# Fitting a minibinder to a streptococcal glycosyl transferase

The surface covered by this minibinder runs from the target's N-terminal helices across neighboring loops, mixing hydrophobic side chains with charged ones. The target is a putative glycosyl transferase from Streptococcus, possibly just one domain of it. Nothing here is measured: structures and outcomes alike are computed.

Target sequence: MRQLTLKLVSIIYKVTKRIPISFISNLGERIYSLKDSYVFDVLSKLGVDKESTYDLMPPDLFLNKIWICWFQGEDKAPDLVKKCINSVRKHASGYDVIILTEDNIEEYVTLPNIVLTKYKNGLFSRTHFSDIVRLNLLAQQGGLWIDATIFMTRDLDLSIFFKNDFVSLRTTIKSSPLFITGYWTTYFVYMPSNFKLVQYTALLLNKYIEKYDRFIDYFLQDYIITKAIKDLNYESYMEERPVLGNQRWLLADLANKVVTSELLQQFKQDTVGIYKVTYKSKYIRKKNGRETVYKKIVEDGECLE

Starting binder: DDDPPSLSAFLDFVKKNNKFDLLFGRDSDKYTPEDYFILALIALFFFGGDDEEYAKRMGYRLDR

In silico complex, binder last:
């Protein structure tokens, strides 16, 4: 049975890997719900007490820290990533922007030795390793994590972060089919180190890594955060957080369009100015002899205030 | 068996938690060959391949 099943799985994989689940109406919803149930069942069995705390939490670690990770170092980063990092420095100039690299990461965060060993042995991707760094770093030091692919067009008022125990790019626009509720993004998240949510999520992730050699899902961190919000009864708290994420895709969606006054007006009307992009996209500077949004906003740094 | 993601761990979860009604509209503790095929498709869709192919299949914009 098991050998025949594994053989069938190999054949099925070759045939089905291109089928998008989002085109399957009611069956798709049931399949998503089954997957979510399975992942949450795995997480429920980790045996982490929600009242447990991560070790050491000095309150004076609420210094104005912004964490950006680029493991190979900023000097070797793609041009888009350099533009994003510079936009963060420009718009958060009163704050310490710290670039985390493979060379300095252990100066800022203490990772369990098993995590480092499994990463060095190739068991986790660089993406998954950054998830582990993010939660452990925020649990140990707190602050604001910003991915290296966030482009900012407006000054960041970090006083909002000090008034809240959780700030992220919360959205009221549904962007995912099932378990993701729009309360957070992993690529822009603030938590002080003494917030129970960051304590519990870091312990859950560390326990998972201790027990298992592979991530059950690409979005494991998001499942852990979802579980932790529910276990701590933070749903009402999350509904009261600032809505900062509704326009996060605006720049990515418009980047290769010819700039017009109407398109620039959309950016001027957006009072948040925090955008997720990717260095894996191809950006064009001109289309039919006319400048693109990418050229004007990202390369030229058009003033939108 | 206990190291997710695995087909065996997923099948055990479906059987042990009586999740057939969720997918198949029936309650059964017996697997047919067709049941194995469908569950294997589900397992491959969610747990097979690389992260970018997975994100495209889920219909997500890479929120990471």
């Amino acid at each position: 049975m098991r050998q025949l099943t594994l053989k069938l799985v190999s054949i099925i994989y070759k045939v089905t890997k291109r089928i998008p689940i989002s085109f399957i109406s009611n069956l798709g919803e049931r399949i998503y719900s089954l997957k979510d149930s399975y992942v949450f069942d795995v997480l429920s069995k980790l045996g982490v007490d929600k009242e447990s705390t991560y070790d050491l939490m000095p309150p004076d670690l609420f210094l104005n820290k912004i964490w950006i990770c680029w493991f190979q170092g900023e000097d070797k980063a793609p041009d888009l990533v350099k533009k994003c990092i510079n936009s963060v420095r420009k718009h958060a100039s009163g704050y310490d922007v710290i670039i985390l690299t493979e060379d300095n990461i252990e100066e800022y965060v203490t990772l369990p030795n098993i995590v480092l060993t499994k990463y060095k042995n190739g068991l986790f991707s660089r993406t998954h390793f950054s998830d582990i760094v993010r939660l452990n770093l925020l649990a140990q030091q707190g602050g604001l994590w910003i991915d290296a692919t966030i482009f900012m067009t407006r000054d960041l008022d970090l006083s909002i972060f000090f008034k809240n125990d959780f700030v992220s790019l919360r959205t009221t626009i549904k962007s995912s089919p099932l378990f993701i509720t729009g309360y957070w993004t992993t690529y822009f998240v603030y938590m002080p180190s003494n917030f129970k949510l960051v304590q519990y999520t870091a312990l859950l992730l560390n326990k998972y890594i201790e027990k298992y050699d592979r991530f059950i899902d690409y979005f494991l961190q998001d499942y852990i955060i979802t579980k932790a919000i529910k276990d701590l009864n933070y749903e009402s708290y999350m509904e009261e957080r600032p809505v900062l994420g509704n326009q996060r895709w605006l720049l990515a969606d418009l980047a290769n369009k010819v700039v017009t006054s109407e398109l620039l007006q959309q950016f001027k009307q957006d009072t948040v100015g925090i955008y997720k992009v990717t260095y894996k996209s191809k950006y064009i500077r001109k289309k039919n002899g006319r400048e693109t949004v990418y050229k004007k906003i990202v390369e030229d740094g058009e003033c939108l205030e | 068996d206990d190291d997710p993601p695995s087909l065996s761990a997923f099948l055990d979860f479906v059987k042990k938690n009586n999740k057939f009604d969720l997918l198949f509209g029936r309650d059964s503790d017996k697997y047919t060959p067709e049941d194995y095929f469908i569950l294997a498709l589900i397992a491959l869709f969610f747990f097979g391949g690389d992260d970018e192919e997975y994100a495209k299949r889920m219909g997500y914009r890479l929120d990471r």

Each step is compared with the parent sequence, the best design up to that point. Substitutions are always in the binder.

## The binder's helices and tail

Problem: Val14, in the binder's first helix, rests on target Leu34. Imagine a version differing only by Val14Lys. How would its affinity compare?

Solution: Predicted affinity is much lower. The variant has no reliable pose, so new contacts cannot be read, but a charged side chain probably suits a leucine neighbor poorly.

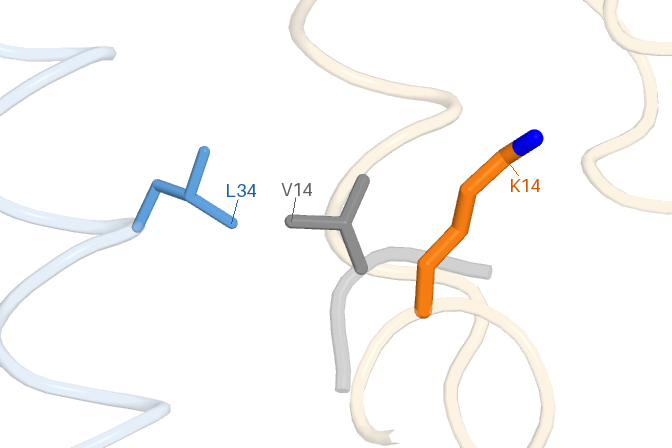
Val14Lys beside target Leu34, with the old side chain gray, the new one orange and target residues blue. Dashes in these pictures mark polar contacts in a single prediction; a bond that most other predictions lack is treated as absent in the text.

Problem: Besides Val14 on target Leu34, the binder has Arg61 lying against target Trp249 and forming a salt bridge with Asp253. If we introduce Val14Ala/Arg61Val, should we expect improvement?

Solution: No, expect a decline. The binder's placement is uncertain. Alanine offers less hydrophobic surface and valine cannot form the salt bridge, so either could be responsible.

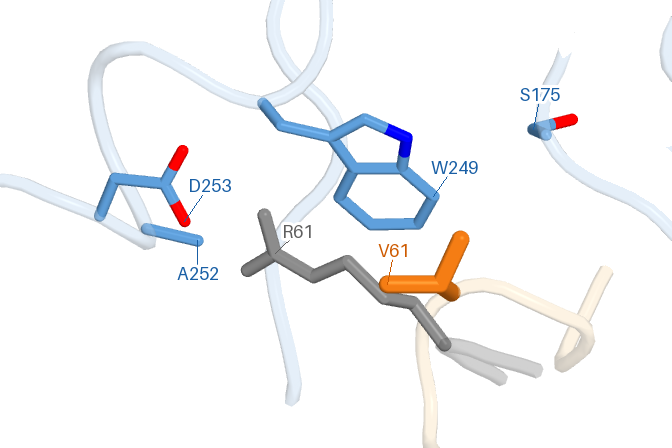
Arg61Val near target Trp249 and Asp253.

Problem: Binder Phe45 touches target Ile21, while binder Asp63 meets target Tyr187 and pairs with Arg248. Is Phe45Met/Asp63Glu an improvement?

Solution: No, it is a predicted step backward, without a trustworthy pose. Hydrophobicity and charge are preserved, so shape or reach may matter at either position.

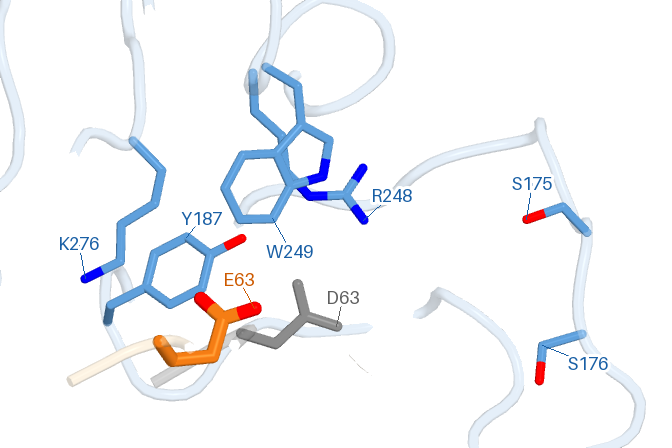
Asp63Glu near target Tyr187 and Arg248.

Problem: Binder Phe10 lies against target Leu34 and Tyr38. Would Phe10His make the design bind any differently?

Solution: Yes, more weakly, by prediction. No dependable pose emerges. Histidine keeps a ring, but a smaller, more polar one that presumably fits this nonpolar patch less well.

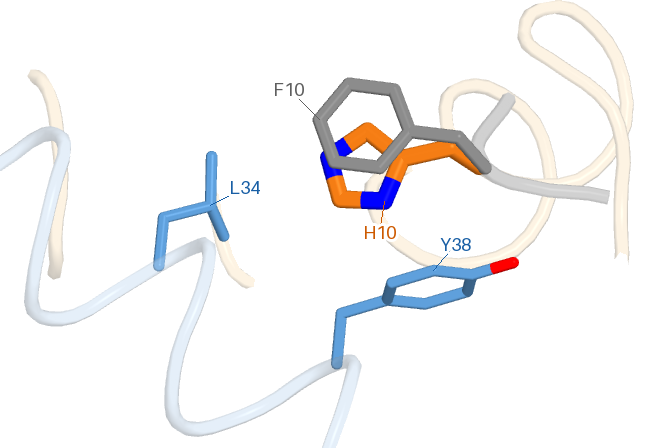
Phe10His beside target Leu34 and Tyr38.

Problem: Binder Ile42 only grazes target Ile31, and binder Asp63 pairs with target Arg248. How would you describe the impact of Ile42Met/Asp63Glu?

Solution: Negative, the prediction says, and the pose is unresolved. Both variants containing Glu63 decline, which casts suspicion on the longer acid, though it is never tested alone.

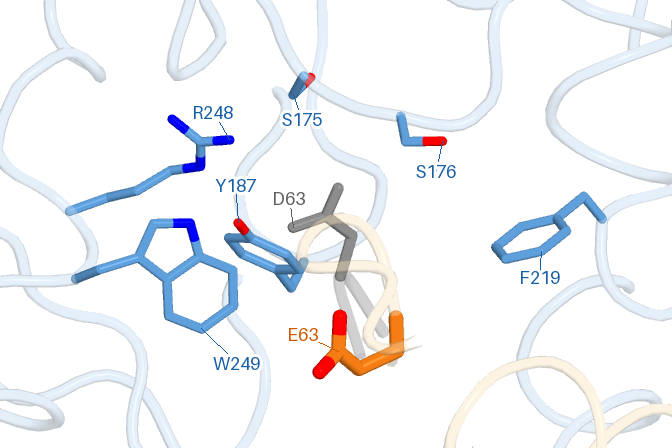
Asp63Glu with target Tyr187, Phe219 and Arg248.

Problem: Binder Phe10 covers target Leu34 and Tyr38, and binder Phe47 covers target Lys35, Tyr38 and Ile216. How would the affinity of Phe10Leu/Phe47Leu compare?

Solution: Computed affinity is far lower, and the binder cannot be placed with confidence. Leucine may not replace the broad aromatic faces around target Tyr38, but we cannot divide the loss between the substitutions.

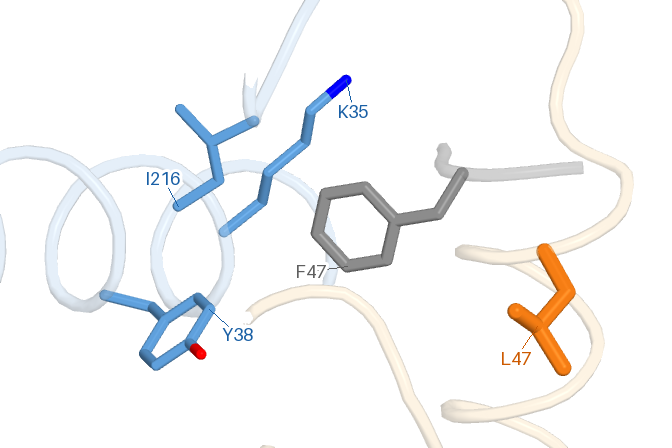
Phe47Leu near target Lys35, Tyr38 and Ile216.

Problem: Binder Phe46 sits against target Ile31, Tyr32 and Lys35, and binder Arg61 pairs with target Asp253. Should we expect Phe46Trp/Arg61Ile to improve the binder?

Solution: No, a decline is expected, again with no settled pose. Tryptophan may crowd its site, or the missing positive charge may matter, as it might with Val61.

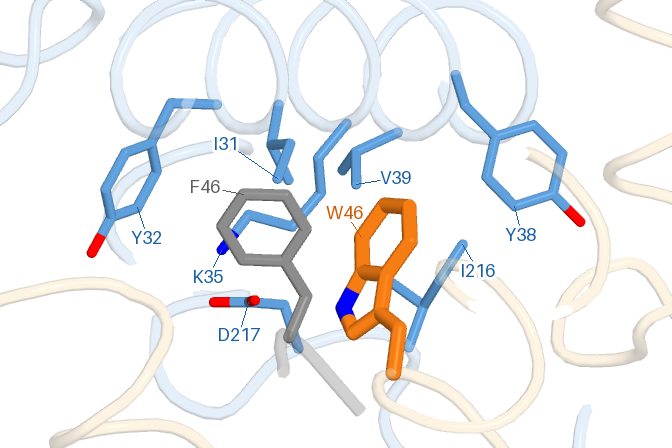
Phe46Trp among target Ile31, Tyr32 and Lys35.

## Around the fourth helix

Problem: Binder Arg57 brushes target Lys17, Ile19, Pro20 and Ile21. Is Arg57Leu an improvement?

Solution: Yes, a large predicted improvement, and this becomes the parent sequence. Leu57 itself only skims target Leu4, but the pose shifts: binder Phe37 and Ile38 reach target Val15, and Ile38 also meets Ile12. Removing a positive charge near target Lys17 may let the binder settle into better hydrophobic packing.

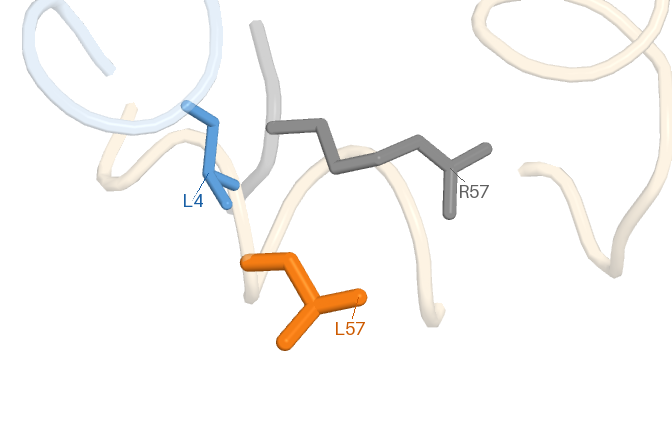
Arg57Leu near target Leu4, with the earlier binder superposed on the variant's pose.

Problem: Binder Ala55 nestles against target Tyr218. Would Ala55Met change binding?

Solution: Yes, the modelled binding is much weaker. Met55 meets target Phe219 instead, and the binder moves, losing the contacts of Phe37 with target Val15 and Ile38 with target Ile12. Binder Asp51 also approaches the like-charged target Asp217. There is probably room here only for a small side chain.

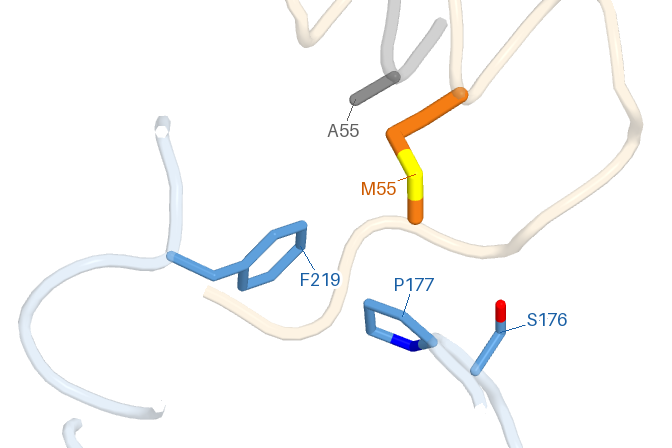
Ala55Met near target Pro177 and Phe219, with the earlier binder superposed on the variant's pose.

Problem: In the parent sequence, Met58 touches target Leu4. What is the impact of Met58Phe?

Solution: Strongly negative, by prediction. Phe58 lands on target Gly28 and Tyr32 in a shifted pose. The binder's Phe37 and Ile38 leave target Val15, and its Asp51 again nears target Asp217. A rigid ring seems harder to accommodate than flexible methionine.

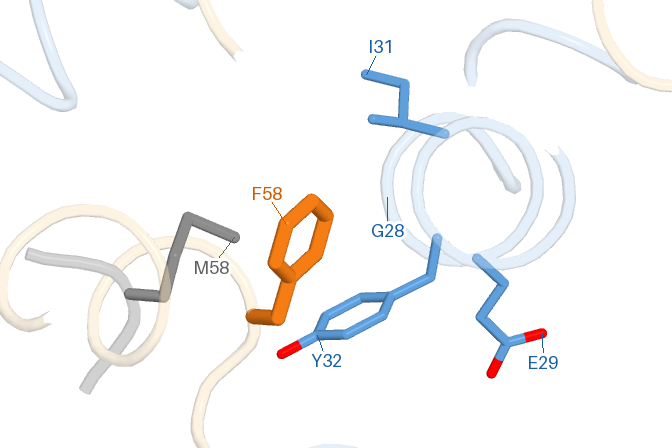
Met58Phe near target Gly28 and Tyr32, with the earlier binder superposed on the variant's pose.

Problem: Binder Met58 touches target Leu4, and binder Leu62 lies on target Tyr218. How would the affinity of Met58Phe/Leu62Ile compare with the parent's?

Solution: Predicted affinity is far lower, with no credible pose. Phe58 alone brings a large decline, so Ile62 offers no evident rescue, and its own effect remains unknown.

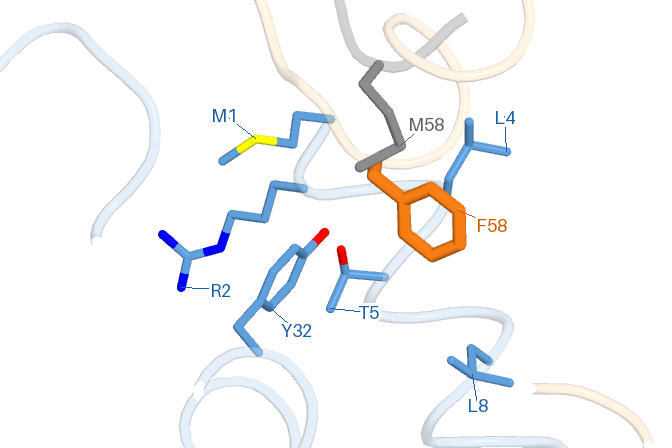
Met58Phe near target Leu4 and Tyr32, with the variant superposed on the parent's pose.

## The loops and neighboring helices

Problem: Binder Pro5 rests on target Arg214 and Ile216, while binder Tyr31 has no consistent target contact. Should we expect improvement from Pro5Phe/Tyr31Ala?

Solution: Yes, improvement is expected, and both substitutions join the parent sequence. Phe5 keeps proline's partners and adds target Phe215, while Ala31 has no steady partner. Binder Pro4 gains a backbone hydrogen bond to target Tyr38, and binder Asp3 leaves the like-charged target Asp213. The added aromatic packing plausibly helps, although neither substitution is tested separately.

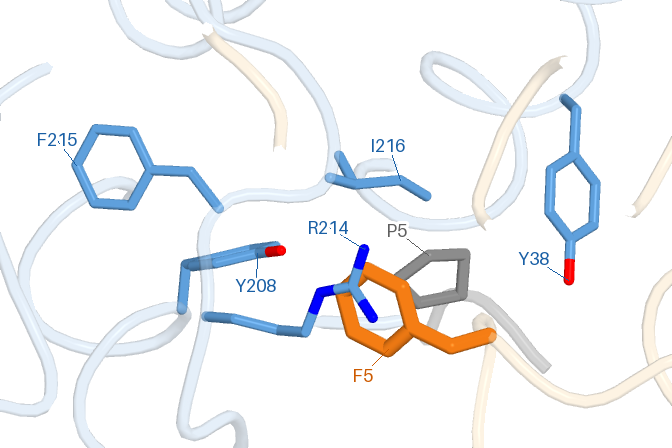
Pro5Phe beside target Arg214, Phe215 and Ile216.

Problem: Binder Phe45 now lies against target Thr5. Is Phe45Asn an improvement?

Solution: No, it is a large predicted step backward. Asn45 still touches Thr5 and adds a hydrogen bond to the backbone of target Arg2, but binder Gly49 loses its backbone hydrogen bond to target Arg214. The new polar contact apparently cannot make up for the lost ring.

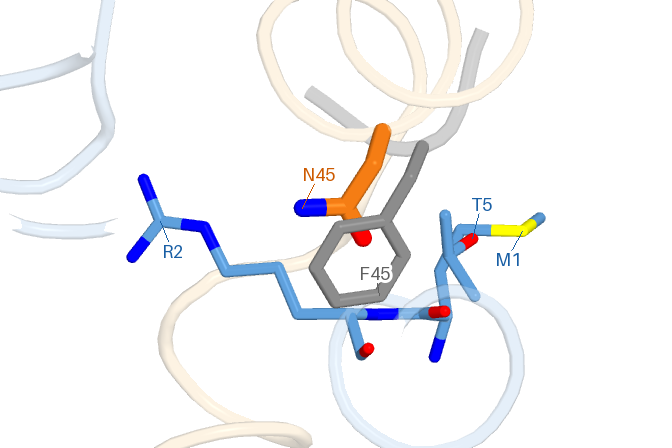
Phe45Asn beside target Arg2 and Thr5.

Problem: Binder Phe13 spans target Ser37, Tyr38 and Asp41. Would Phe13Leu bind any differently?

Solution: Yes, much more weakly in the prediction. Leu13 keeps Tyr38 and Asp41 but loses Ser37, and binder Lys19 forms a hydrogen bond to that serine. These small changes hardly explain so large a decline, though the flat ring may cover this helix better.

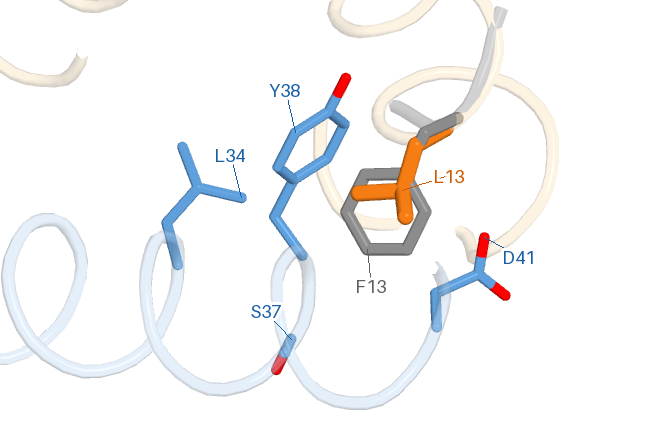
Phe13Leu against target Ser37, Tyr38 and Asp41.

Problem: Binder Arg26 lies along target Arg18 and hydrogen-bonds to its backbone despite their like charges. Binder Gly49 makes a backbone hydrogen bond to target Arg214. What is the impact of Arg26Gly/Gly49Leu?

Solution: The computed impact is strongly negative. Gly26 has no lasting contact, and Leu49 meets target Leu6 and Val9 instead of Arg214. Losing either hydrogen bond could hurt, and leucine may also strain a loop shaped around glycine.

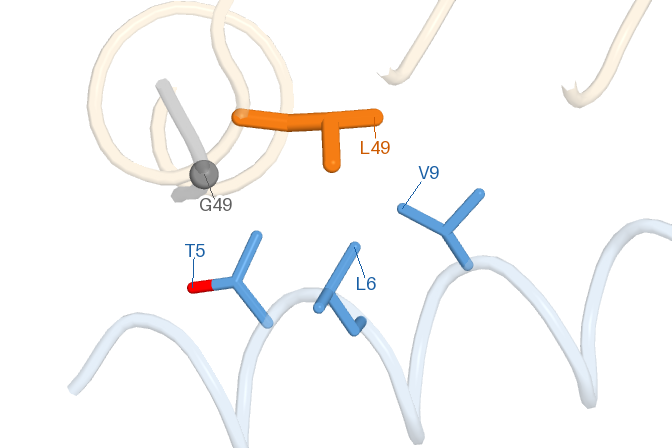
Gly49Leu near target Leu6 and Val9, with the earlier binder superposed on the variant's pose.

## The whole interface

The best design carries Pro5Phe/Tyr31Ala/Arg57Leu. It is predicted to bind far better than the starting binder, with a confidently modelled interface.

Final binder: DDDPFSLSAFLDFVKKNNKFDLLFGRDSDKATPEDYFILALIALFFFGGDDEEYAKLMGYRLDR

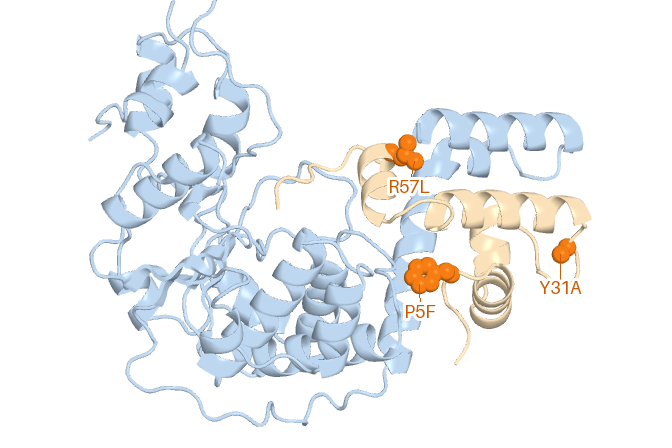
The final complex, with the target pale blue, the binder pale orange and side chains that differ from the start as orange spheres.

The predictions favor aromatic cover for the target helix bearing Leu34 and Tyr38 and for its Arg214 to Ile216 loop, supplied by binder Phe5, Phe10, Phe13, Phe46 and Phe47. They also favor phenylalanine at binder position 45, leucine over arginine at 57, a small alanine at 55 against target Tyr218, and flexible methionine at 58.

Polar contacts complete the modelled interface. Binder Arg61 pairs with target Asp253, and the untested binder Arg64 with target Asp131 and Asp222, while binder Arg26, Gly49 and Asp63 make hydrogen bonds involving backbone atoms. Keeping these is prudent, though none is tested alone.

The predictions disfavor lysine at binder position 14, polar replacements at 10 and 45, leucine at 13, and added bulk at 55 or 58.